# Substitutions in a minibinder against the diacylglycerol kinase eta PH domain

The target is the PH domain of diacylglycerol kinase eta from Drosophila yakuba.

Target sequence: AIIKEGFLLKHTWSFQRWRRRYFPLKRNMLFYAKDEKCDVFDDIDLSDLCYFECGIKNVNHSFQIITPTRSLVLCAESRREMEDWLGSLKTATA

Starting binder sequence: MGIKEKTERILELAKELDKITNAGREKSPKKVKRIAELILEIMILEMSIDKELKGPNPEYDAIKAPAQKTVDDAADMFISPDLIKRLRRKAENN

All structures and binding outcomes here are computed predictions, with no experiment behind them.

## D72K+D76F

Problem: The starting binder is our initial working design. On its helix 3, D72 hydrogen-bonds to target T12 and S14 and pairs with R19, while D76 forms salt bridges with target K10 and R21. Is D72K+D76F harmful or helpful?

Solution: Very harmful, apparently: predicted binding falls sharply, and no reliable bound arrangement emerges. Replacing acids with a positive charge and an aromatic ring probably suits this basic surface poorly, though the effects cannot be separated.

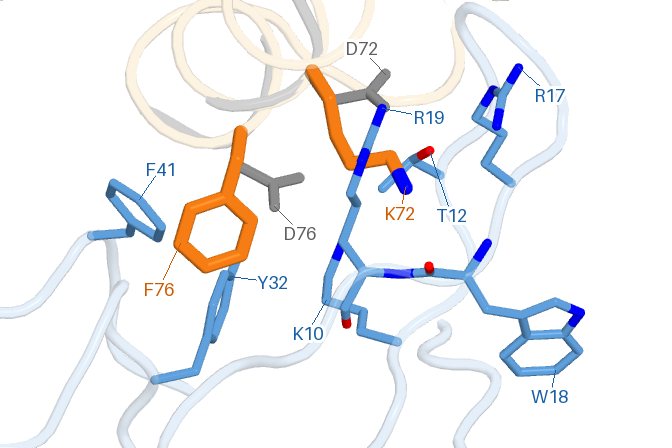
D72K+D76F overlaid on the earlier pose near target K10, T12 and R19, with old side chains gray, new ones orange and target residues blue. The close-ups each come from a single predicted structure, whose polar contacts are dashed; the discussion ignores those that don't recur across predictions.

## D76L+K85V

Problem: Besides its salt bridges, binder D76 rests against target Y32 and F41. K85, on binder helix 4, lies against target W13. Should we prioritize D76L+K85V when choosing which binders to make?

Solution: No; predicted binding drops steeply, leaving the complex uncertain. Leucine could suit the aromatic neighbours but cannot pair with target K10 or R21, a plausible cost. K85V may also contribute.

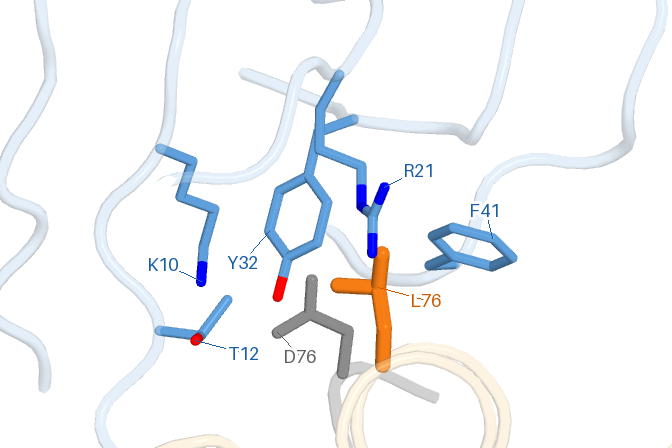
D76L among target K10, R21, Y32 and F41.

## I39R+Q68E

Problem: I39, on binder helix 2, makes no lasting target contact. Binder Q68 touches target F15 and hydrogen-bonds to R17. Is I39R+Q68E affinity-enhancing, affinity-reducing or neutral?

Solution: Strongly affinity-reducing in the prediction, with no dependable placement on the target. Arginine in place of a hydrophobic residue may disturb the binder's own packing, but this mutant does not isolate it.

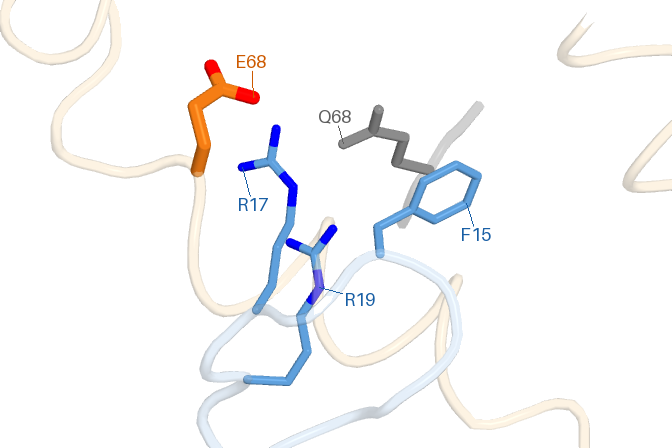
Q68E overlaid on the earlier pose beside target F15, R17 and R19.

## K69E+P81E

Problem: K69, on binder helix 3, leans on target R19 and sits near the similarly charged K34. P81, on binder helix 4, has no steady partner. Does K69E+P81E help, hurt or make no difference?

Solution: It helps predicted binding and becomes the working design. Binder E69 still touches target R19 and adds a backbone hydrogen bond, E81 meets target W13, and binder D72 gains a salt bridge to target R17. Relief of charge repulsion and the added packing could each contribute.

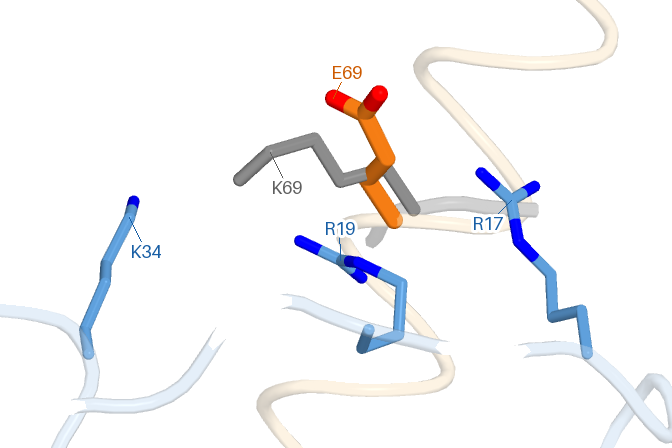
K69E beside target R17, R19 and K34.

## K85E

Problem: Binder K85 lies against target W13. Is K85E predicted to strengthen or weaken binding?

Solution: Neither; predicted binding stays about the same, so K85 remains. E85 loses steady contact with the target, while binder E81 pairs with target R70 and binder D76 gains a backbone hydrogen bond with target Y32. These changes may offset one another.

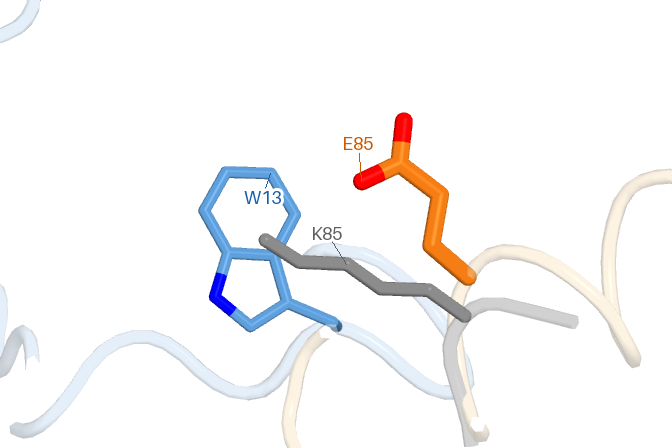
K85E beside target W13.

## V71Y+D73S

Problem: On binder helix 3, V71 touches target F15, while D73 pairs with target R19, R21 and K34 and contacts F41. If we introduce V71Y+D73S, should we expect improvement?

Solution: No, expect a large decline, with no trustworthy model of the complex. Tyrosine may crowd target F15, and serine gives up a complementary charge, but their shares of the loss are unknown.

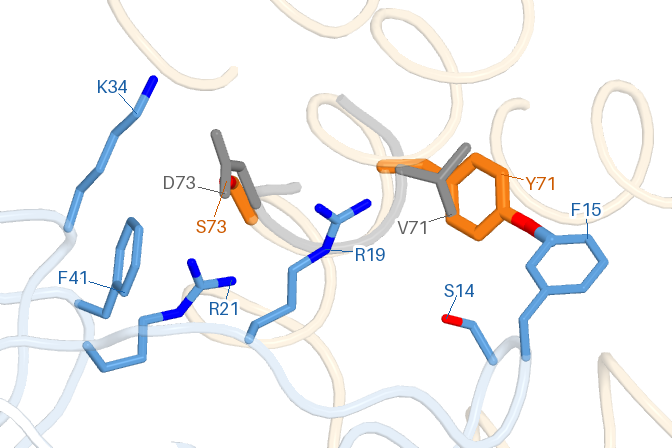
V71Y+D73S near target F15, R19, R21, K34 and F41.

## D72W

Problem: Binder D72 hydrogen-bonds to target T12 and S14 and forms salt bridges with R17 and R19. Is D72W harmful or helpful?

Solution: Very harmful, according to the prediction, which cannot place the binder reliably. This lone substitution suggests that a bulky, uncharged ring is a poor replacement for a small acid among these hydroxyls and arginines.

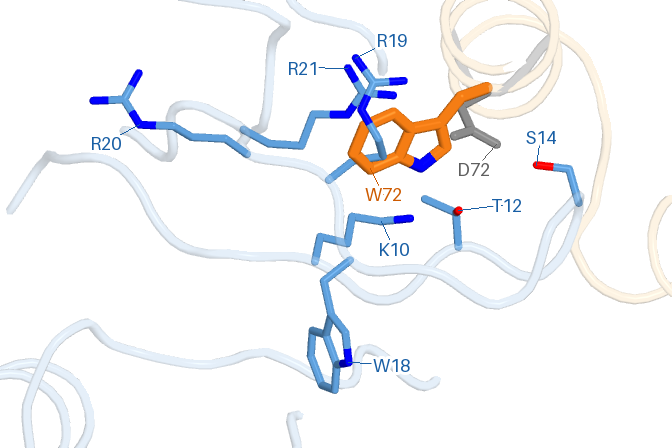
D72W overlaid on the earlier pose near target T12, S14, R19 and R21.

## D73L

Problem: Binder D73 pairs with target R19, R21 and K34 and touches F41. Does D73L deserve priority when choosing binders to make?

Solution: Not particularly; predicted binding is essentially unchanged, and D73 stays. Leucine keeps only the contact with target F41. Binder D72 loses its bridge to target R17, but binder K27, D76 and E81 gain contacts with target D42, Y32 and S71, respectively, perhaps compensating. The charge at 73 seems dispensable, which casts suspicion on tyrosine in V71Y+D73S.

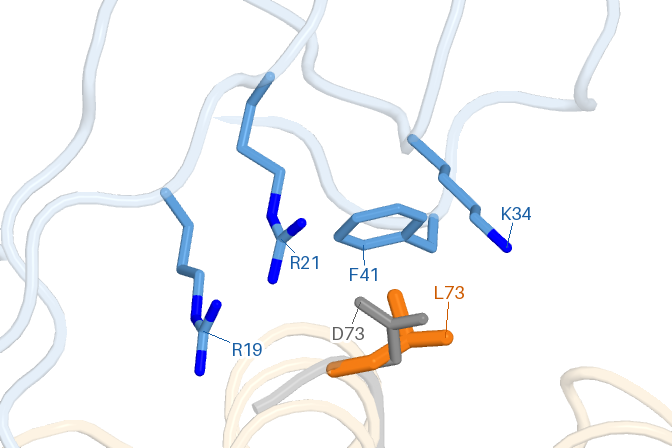
D73L beside target R19, R21, K34 and F41.

## A75E

Problem: A75, on binder helix 3, has no consistent contact with the target. Would you classify A75E as affinity-enhancing, affinity-reducing or neutral?

Solution: Strongly affinity-enhancing, as modelled, and it joins the working design. E75 fits against target T12 and W13, hydrogen-bonding to the backbone of W13 and S14 and to the S14 side chain. Binder D76 adds a backbone hydrogen bond with target Y32. Glutamate probably anchors the target loop well enough to outweigh the losses: binder D72's bonds to target S14 and R17, and binder E69's packing against target R19.

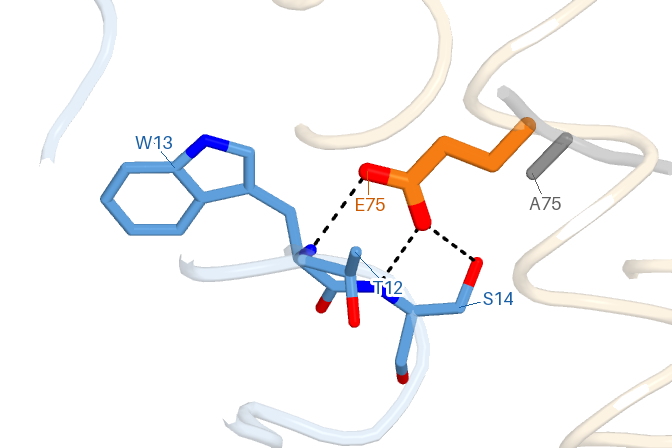
A75E beside target T12, W13 and S14.

## L53A+Q68E

Problem: L53 sits in a binder loop without a steady target partner. Binder Q68 touches target F15 and hydrogen-bonds to R17. How would you rate L53A+Q68E: helps, hurts or neutral?

Solution: Neutral in the prediction, so the working design stands. E68 keeps touching target F15 and forms a salt bridge with R17, but binder K64 now lies near that arginine, possibly offsetting the attraction. Tolerance of Q68E here points to I39R as the likelier cause of the earlier drop.

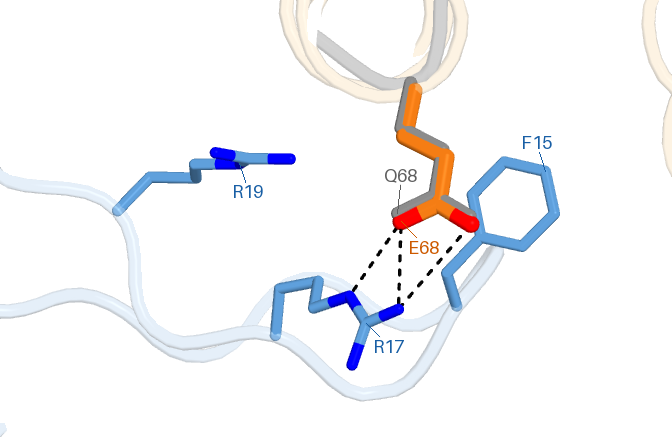
Q68E beside target F15, R17 and R19.

## Q68E+I84A

Problem: Binder Q68 contacts target F15 and R17, while I84, on binder helix 4, rests on target W13 and S14. Is Q68E+I84A predicted to strengthen or weaken binding?

Solution: It is predicted to strengthen binding, and both substitutions carry forward. E68 again pairs with target R17, while A84 only grazes target W13. Binder K27 and E81 gain salt bridges with target D42 and R70, respectively. A smaller residue at 84 may let the helices settle differently, but neither substitution is tested alone.

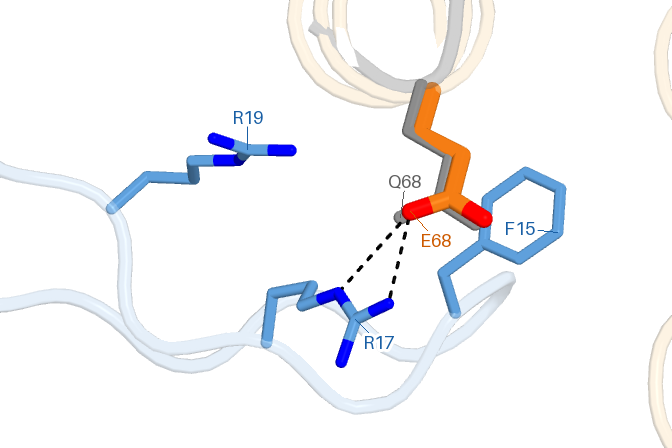
Q68E with target F15, R17 and R19.

## E75D

Problem: Binder E75 contacts target T12 and hydrogen-bonds to the loop at W13 and S14. Should we expect E75D to improve the binder?

Solution: No, expect a steep decline; no convincing bound structure emerges. Aspartate keeps the charge but is one methylene shorter, so reaching the loop's backbone appears to be crucial.

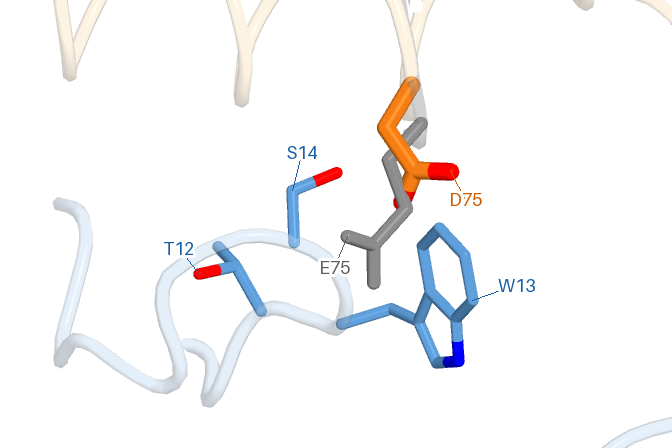
E75D beside target T12, W13 and S14.

## R25H+D73Y

Problem: R25, in a binder loop, touches target V40 and hydrogen-bonds to its backbone. Binder D73 pairs with target R21 and K34 and contacts F41. Is R25H+D73Y harmful or helpful?

Solution: Harmful, apparently, as predicted binding weakens. H25 merely brushes target D39, Y73 keeps only target F41, and binder D76 loses its packing against target K10. Since D73L tolerates losing the charge, the missing hydrogen bond at 25 or tyrosine's bulk may be responsible.

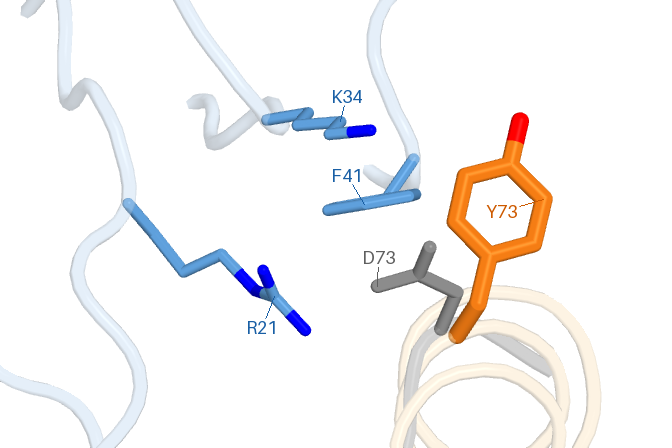
D73Y beside target R21, K34 and F41.

## D72E

Problem: Binder D72 now hydrogen-bonds to target T12 and pairs with R19. Should we prioritize making D72E?

Solution: No, deprioritize it; computed binding falls. Yet E72 keeps those interactions, touches target F15 and adds a salt bridge with R17. The contacts do not explain the decline, although the longer side chain might fit less comfortably.

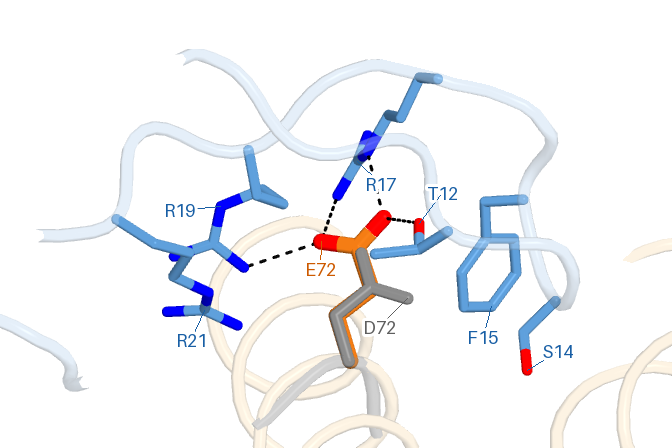
D72E among target T12, F15, R17 and R19.

## K85S

Problem: Binder K85 still rests against target W13. Is K85S best classed as affinity-enhancing, affinity-reducing or neutral?

Solution: Neutral, as predicted, and it is not adopted. Serine makes only glancing contact with target W13. Together with K85E, this suggests that the lysine contributes little.

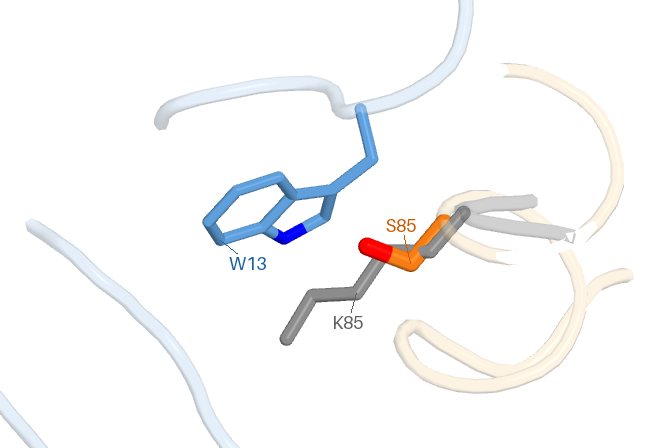
K85S beside target W13.

## D76P

Problem: Binder D76 pairs with target K10 and R21, touches Y32 and F41, and shares a backbone hydrogen bond with Y32. Does D76P help, hurt or leave binding alone?

Solution: It hurts predicted binding badly, and the binder's placement becomes uncertain. Proline removes the charge and may also distort helix 3.

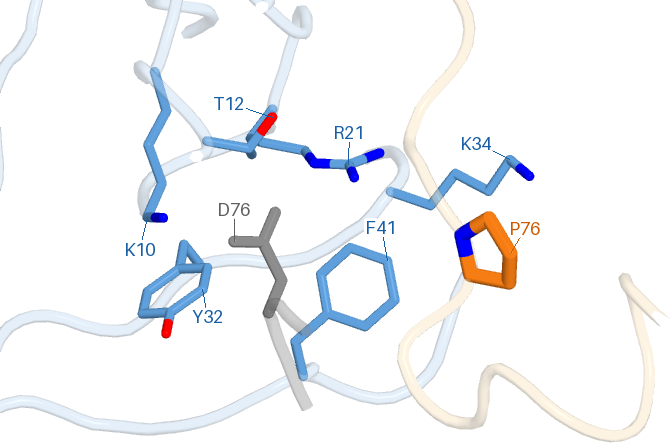
D76P overlaid on the earlier pose near target K10, R21, Y32 and F41.

## E75N+D76K

Problem: Binder E75 holds the target loop at W13 and S14, and binder D76 pairs with target K10 and R21. Is E75N+D76K predicted to strengthen or weaken binding?

Solution: It is predicted to weaken binding greatly, with no credible complex. Asparagine is probably too short for the loop, and lysine would face positive charges. Either could account for the loss.

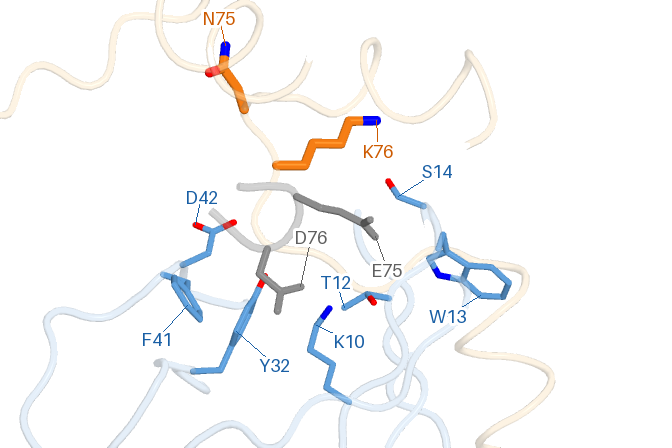
E75N+D76K overlaid on the earlier pose near target K10, W13, S14 and Y32.

## What this target wants from a binder

The best design carries Q68E+K69E+A75E+P81E+I84A. Its interface is confidently modelled, and its predicted binding is far better than that of the start.

Final sequence: MGIKEKTERILELAKELDKITNAGREKSPKKVKRIAELILEIMILEMSIDKELKGPNPEYDAIKAPAEETVDDAEDMFISEDLAKRLRRKAENN

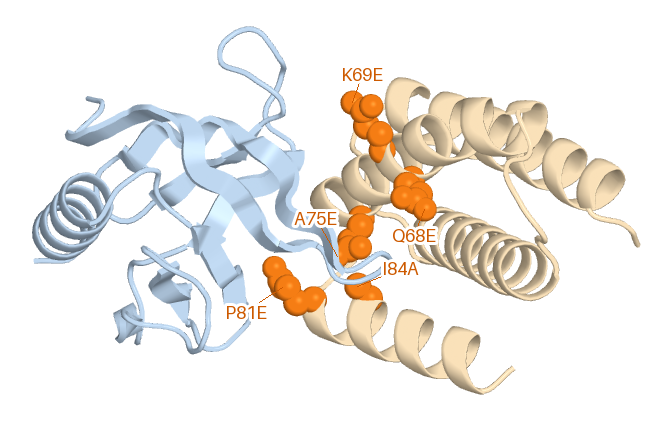
The final complex, with the target pale blue, the binder pale orange and side chains that differ from the start as orange spheres.

The predictions favor an acidic helix 3 facing the target's basic strands, with binder positions 72, 75 and 76 at its centre. Length matters as well as charge. Position 72 prefers aspartate beside target T12 and R19, whereas 75 prefers glutamate, apparently to reach the backbone of target W13 and S14. At 76, aspartate pairs with target K10 and R21, and every mutant replacing it fares far worse, though only proline is tested alone.

Around this centre, the favored design has glutamates at 68, 69 and 81, pairing with target R17, K34 and R70, respectively, and alanine at 84. These arrive in pairs, so individual credit is uncertain. Binder M43 and V71 provide nonpolar contact with target F15, as binder M77 does with target F41. Position 73 tolerates leucine, and 85 tolerates glutamate or serine.

The predictions argue against enlarging 72, shortening 75 or removing the acid at 76. On the weaker evidence of paired substitutions, they also discourage lysine at 72, arginine at 39, histidine at 25 and tyrosine at 71 or 73.